Researcher: The target is an archaeal ArnR1-like winged helix-turn-helix domain-containing protein.

Target sequence: MKYRNRTEIISNILNAANGGISKTKIMYKAFLSYAQIKEYLPILLENNLLALGTDGKYRTTEKGIRFLKMNEEIQELIESKSLQDDFT

Starting minibinder: SPEEEAADSPFEFDLIANGLERIKEKARRGADPSSVLEALRKLRSLLTNLARSSSGRAARRAAERLAREIEELEREVARRQ

Folding the sequences together gives this model.
Amino acid sequence: MKYRNRTEIISNILNAANGGISKTKIMYKAFLSYAQIKEYLPILLENNLLALGTDGKYRTTEKGIRFLKMNEEIQELIESKSLQDDFT
Amino acid sequence: SPEEEAADSPFEFDLIANGLERIKEKARRGADPSSVLEALRKLRSLLTNLARSSSGRAARRAAERLAREIEELEREVARRQ
């Protein structure tokens, strides 16, 4: 499944890599096309949200964890009961 | 470069921007004005904390732009009460 916006794709990659994971397994767990992983992996490495270890596995960095926590906080304020009174 | 100017902005500031757009959508769909204002206050607090922990011209510009957008929506929602 393709993700519509950039922050969702990034969050899915960082969640998938939180324990050390191969590129192929990131693609599977985050539902990425080959083109998407080729686009996002270099960006995440360059910006230190993700790190490539000497064992060949990708791991979410401390900065990446902070990004995920902020995303969670925003999701909670958006999904509060008081804002859920619009239609489904 | 302009693309690198967004290095801090595409990630954490993009989360704030996306959150704001989702709050705007909730407001357009009739979410309670007081609840929208509360969500905006929480989003502004996250933005302020992010801006304090960030440095550089790109981060400052992103923070200033988003603060203006949040304030504008706060005023618009308050007028509708």

Modeller: However plausible they sound, all the structures and binding effects here are computed, not measured.

Researcher: The binder's I23, in helix 1, rests against target L77 and I78. What does I23L do?

Modeller: It outperforms the starting design in silico and becomes the baseline. Leucine keeps I78 but gives up L77, so the contacts alone don't explain the gain.

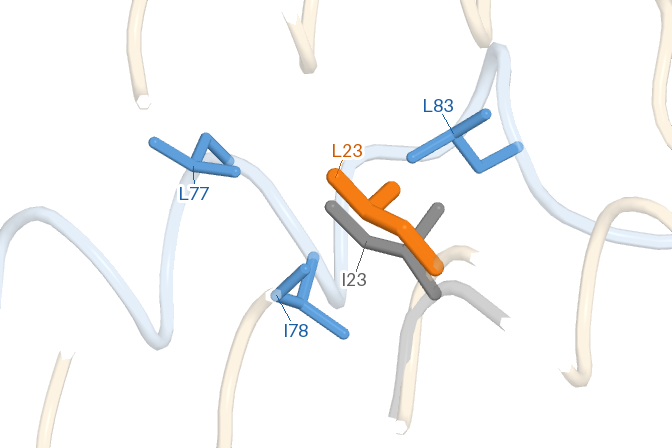
I23L beside target L77, I78 and L83, with the old side chain gray, the new one orange and target residues blue. Dashes in these pictures mark polar contacts in a single prediction; the text follows the consensus of the predictions, so the two can differ.

Researcher: What about L23Y, D32T and V36M together? L23 meets target I78, while loop residue D32 and helix 2's V36 graze target S82 and L83, respectively.

Modeller: This variant underperforms by a wide margin in silico. Tyrosine only brushes I78, the other replacements make no lasting contact, and binder S35 loses target S82, despite gains elsewhere. The ring may be too bulky, though its effect isn't isolated.

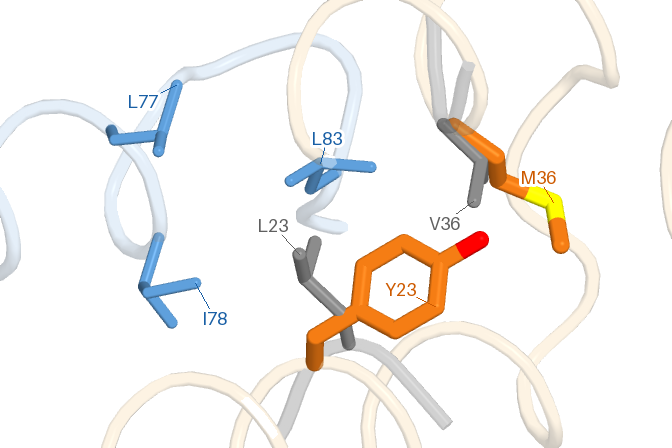
L23Y and V36M near target L77, I78 and L83.

Researcher: Take F11H, K26H and A39M. In helix 1, F11 nestles among target I10, I43, N47, L49 and F67, and K26 lies against target I78 and L83. Helix 2's A39 skims target L77 and L83.

Modeller: In silico, the combination underperforms the baseline. H11 hydrogen-bonds to N47 but loses I43, H26 bonds to I78's backbone, and M39 leans on L77 and L83. Binder R22 also loses its bond to target Q75. Histidine may be too polar for F11's largely hydrophobic pocket.

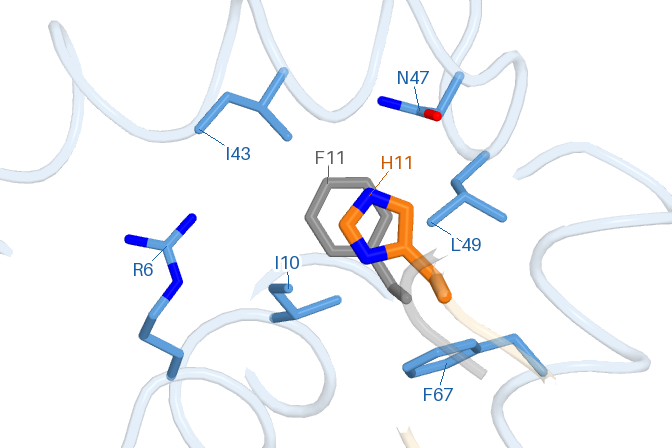
F11H among target I10, I43, N47, L49 and F67.

Researcher: And F11I in that pocket, paired with G19A, where helix 1 just reaches target I74 and I78?

Modeller: The pair roughly ties the baseline in silico and isn't kept. I11 retains only I10 and F67, while A19 settles against I78 and binder A39 against target L77. Those gains might offset an emptier pocket.

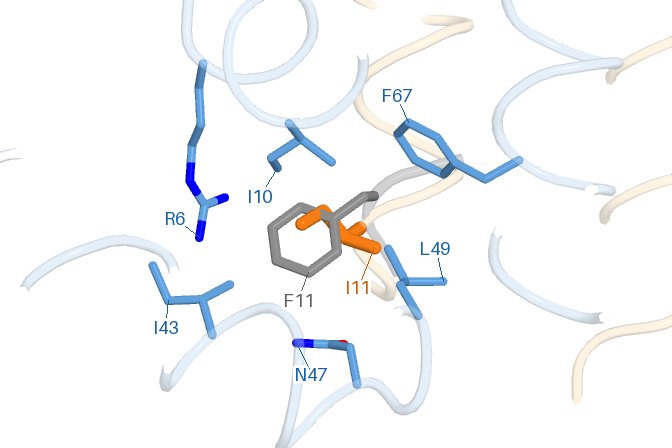
F11I among target I10, I43, N47, L49 and F67.

Researcher: How do L15A, S35D and L46S fare? Helix 1's L15 contacts target T7, F67, M70 and N71. In helix 2, S35 touches target S82 and L83, hydrogen-bonding to S82's backbone, and L46 meets target I74.

Modeller: They underperform in silico. A15 and S46 hardly reach the target, and D35 loses the hydrogen bond. Binder E12 gains a salt bridge to target K63, but binder F11 slips off target F67. Shortening both leucines probably leaves less hydrophobic surface buried.

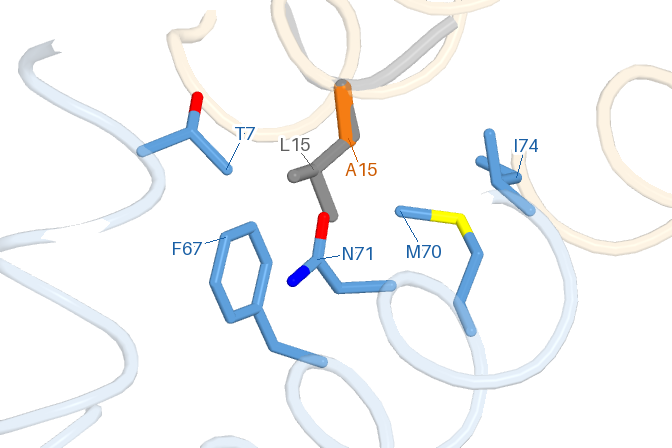
L15A facing target T7, F67, M70, N71 and I74.

Researcher: What of G19M, V36L and A39F? The original residues make only glancing contact along target I74, L77, I78 and L83.

Modeller: The variant heavily underperforms in silico. No reliable binding arrangement emerges, so its contacts are unknown. Enlarging all three may crowd the interface.

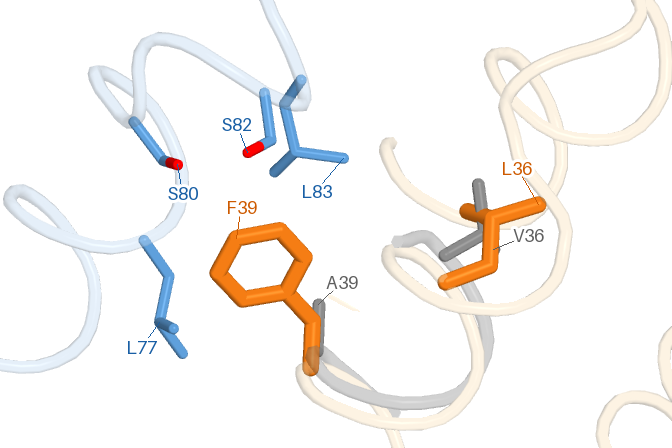
A39F and V36L with target L77, S80, S82 and L83.

Researcher: Helix 1's E12 lies against target F67 and M70. What happens with E12I alone?

Modeller: Isoleucine underperforms glutamate in silico. It keeps F67 but loses M70, while binder L46 shifts from target I74 to M70 and binder S9 bonds to target N47. A flexible acid may suit this spot, near target K63 and R66, better than a branched hydrophobe.

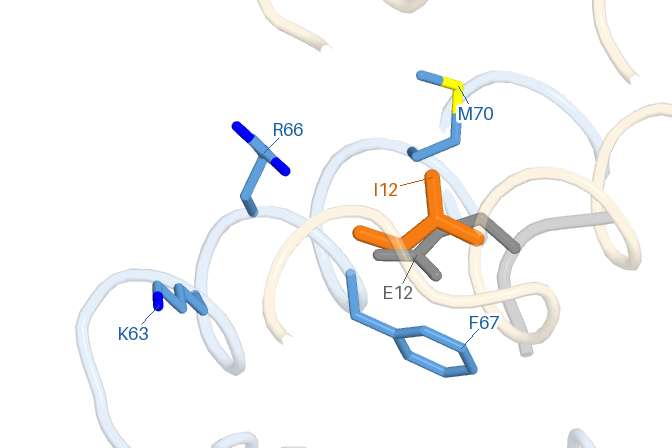
E12I near target K63, R66, F67 and M70.

Researcher: Consider D14E with S45G. Helix 1's D14 grazes target T7, and helix 2's S45 has no consistent target partner.

Modeller: Together they outperform the baseline in silico, and both carry forward. E14 forms a salt bridge with target R6 and rests on T7, while G45 stays out of contact. Glutamate's extra methylene plausibly supplies the reach, though the replacements aren't tested separately.

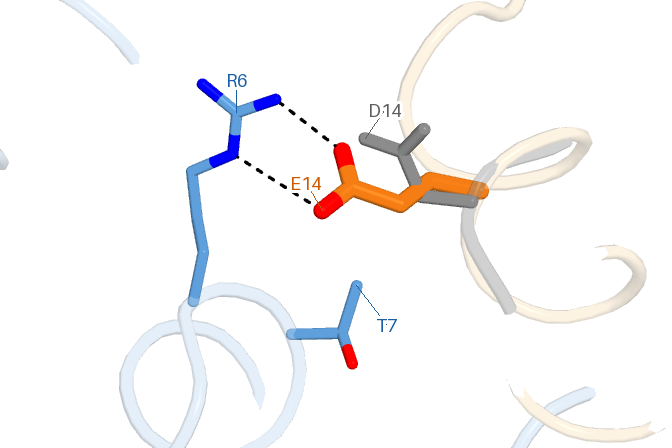
D14E beside target R6 and T7.

Researcher: Helix 1's R22 hydrogen-bonds to target Q75, touches I78 and forms a salt bridge with E79. How does R22E compare?

Modeller: It comes out about level in silico, so arginine stays. Of those partners, glutamate keeps only I78, which binder L23 loses. The polar links may add little because water competes for them.

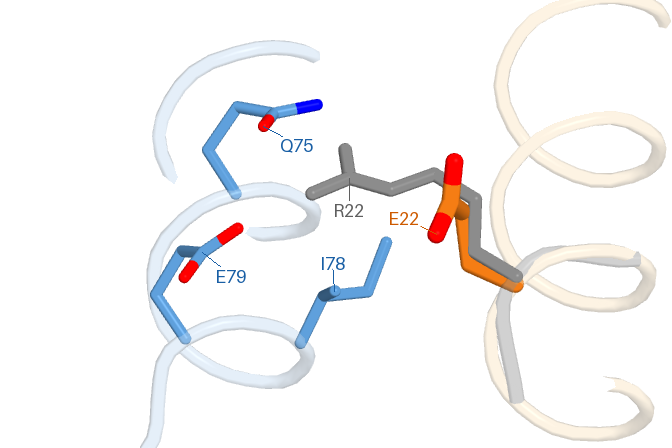
R22E with target Q75, I78 and E79.

Researcher: What about G30N and K42L? Loop residue G30 brushes target D85 and F87, and helix 2's K42 lies on target L77.

Modeller: Performance in silico is essentially unchanged, and neither is adopted. N30 grazes target D86, and L42 keeps L77. Lysine's hydrocarbon stem apparently serves as well as leucine.

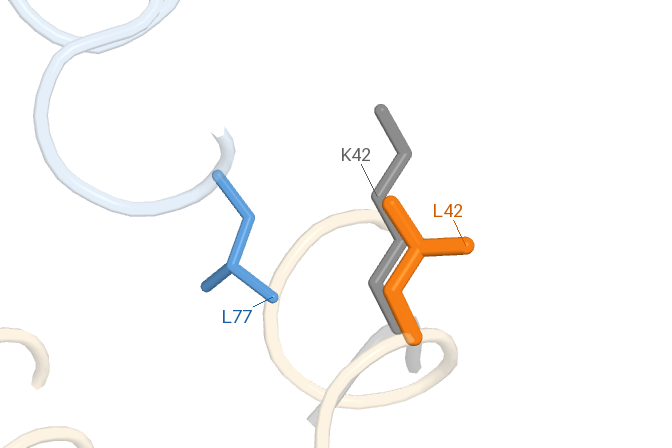
K42L beside target L77.

Researcher: And L43M, where helix 2 meets target I74?

Modeller: It matches the baseline in silico without replacing it. Methionine trades I74 for faint contact with target L77 and I78, while binder L23 picks up target L83, perhaps compensating.

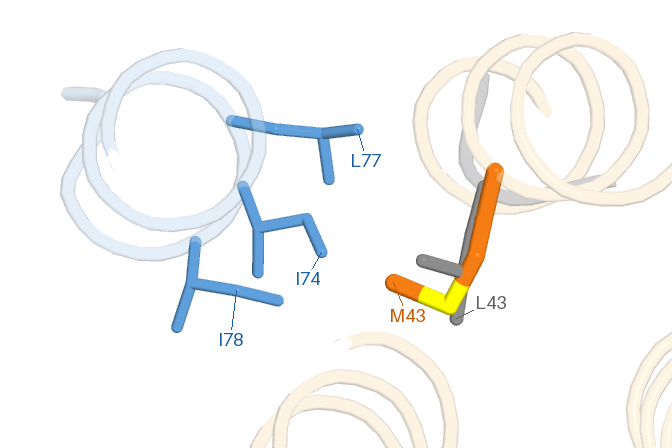
L43M near target I74, L77 and I78.

Researcher: In this baseline, binder F11 touches target R6 as well as its usual pocket. What does F11D do?

Modeller: It underperforms severely in silico. Aspartate merely brushes target F67, and binder E14 and N18 both lose their contacts with target T7. A short, charged side chain probably leaves the pocket unfilled and is costly to bury.

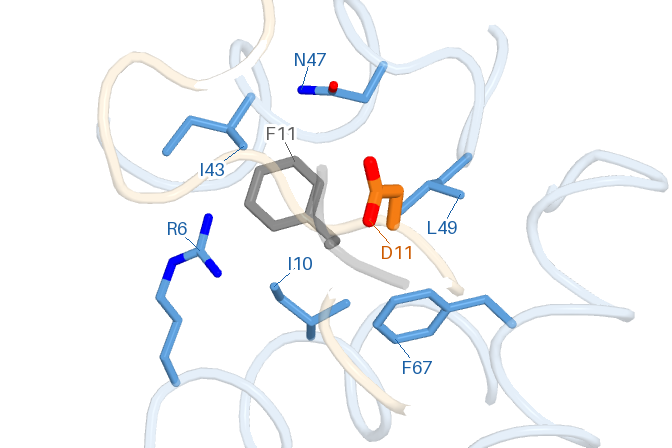
F11D among target R6, I10, I43, N47, L49 and F67.

Researcher: Suppose E12Q, K42V and L43E come together. The old residues touch target F67 and M70, L77, and I74, respectively.

Modeller: In silico, that variant greatly underperforms, and it cannot be placed on the target with confidence. Putting a charge against hydrophobic I74 is one possible cause, but any of the three could contribute.

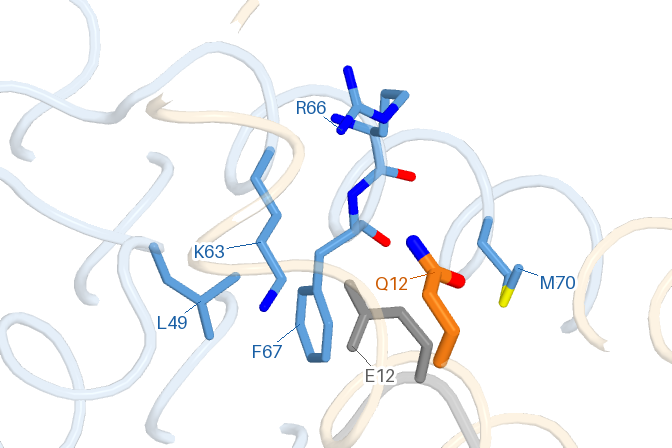
E12Q, with the variant laid onto the baseline's pose, near target K63, R66, F67 and M70.

Researcher: How about E14D, D32S and V36I? E14 engages target R6 and T7, while D32 and V36 skim target S82 and L83.

Modeller: This set underperforms the baseline in silico. D14 loses the salt bridge and scarcely reaches T7, S32 has no stable partner, and binder I16 leaves target M70, although I36 now sits against L83. That again suggests the longer acid matters at position 14, without isolating it.

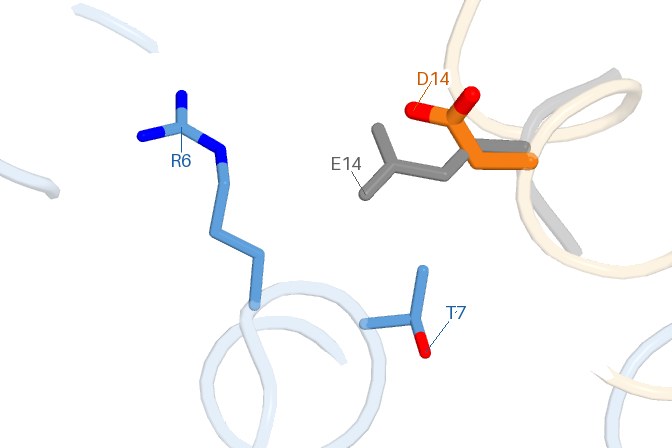
E14D beside target R6 and T7.

Researcher: What does G19A do by itself, given glycine's light contact with target I74 and I78?

Modeller: The result in silico is about even, so glycine remains. Alanine fits against both, but binder I16 loses target M70 and binder L43 loses I74, which may cancel the benefit.

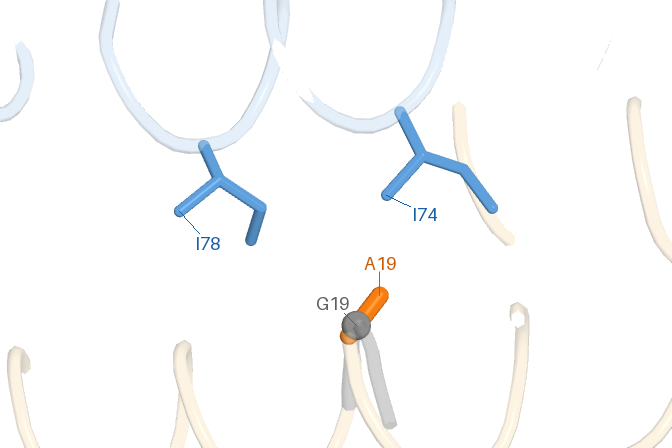
G19A facing target I74 and I78.

Researcher: And S9N, L23V and L46Y? Loop residue S9 grazes target K63, L23 rests on target I78, and L46 lies against target E73 and I74.

Modeller: The variant outperforms the baseline in silico, and all three are kept. N9 hydrogen-bonds to K63, and Y46 adds a hydrogen bond to E73 while preserving leucine's contacts. V23 only skims I78. Binder A31 and A39 gain target L83, while binder K26 and L50 lose target I78 and M70. The new bonds may outweigh the lost packing, but no single replacement can be credited.

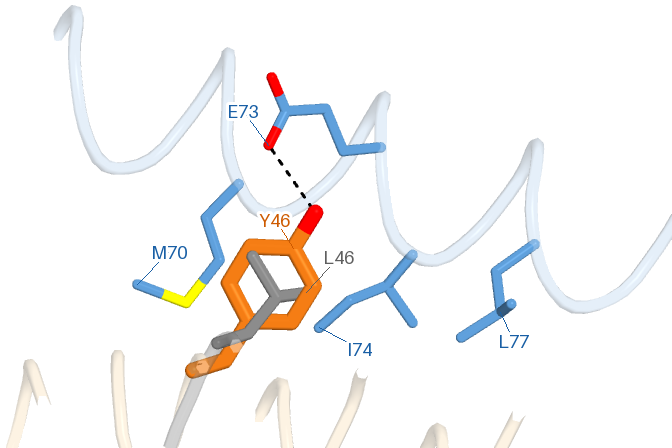
L46Y with target M70, E73, I74 and L77.

Researcher: Which design is best overall?

Modeller: That one, which far outperforms the start in silico and has a confidently predicted interface. It carries S9N, D14E, L23V, S45G and L46Y.

Final sequence: SPEEEAADNPFEFELIANGLERVKEKARRGADPSSVLEALRKLRGYLTNLARSSSGRAARRAAERLAREIEELEREVARRQ

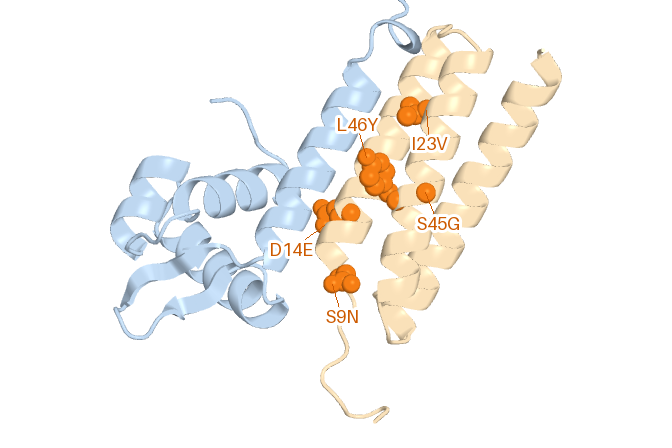
The final complex, with the target pale blue, the binder pale orange and side chains that differ from the start as orange spheres.

Researcher: What does this target want from a binder?

Modeller: The predictions favor a hydrophobic center: phenylalanine at binder position 11 in the target's I10, I43, L49 and F67 pocket, leucine at 15 against target F67 and M70, and a nonpolar residue at 43 near target I74. Around it, they favor glutamate at 12 and, on evidence from combined replacements, glutamate at 14 for target R6, asparagine at 9 for target K63 and tyrosine at 46 for target E73. Binder position 23 appears to suit leucine or valine, while 22 and 42 tolerate some change.

They most clearly disfavor aspartate at 11. Combined variants also caution against a charge at 43, small residues at 15 and 46, and bulky ones at 19, 23 and 39.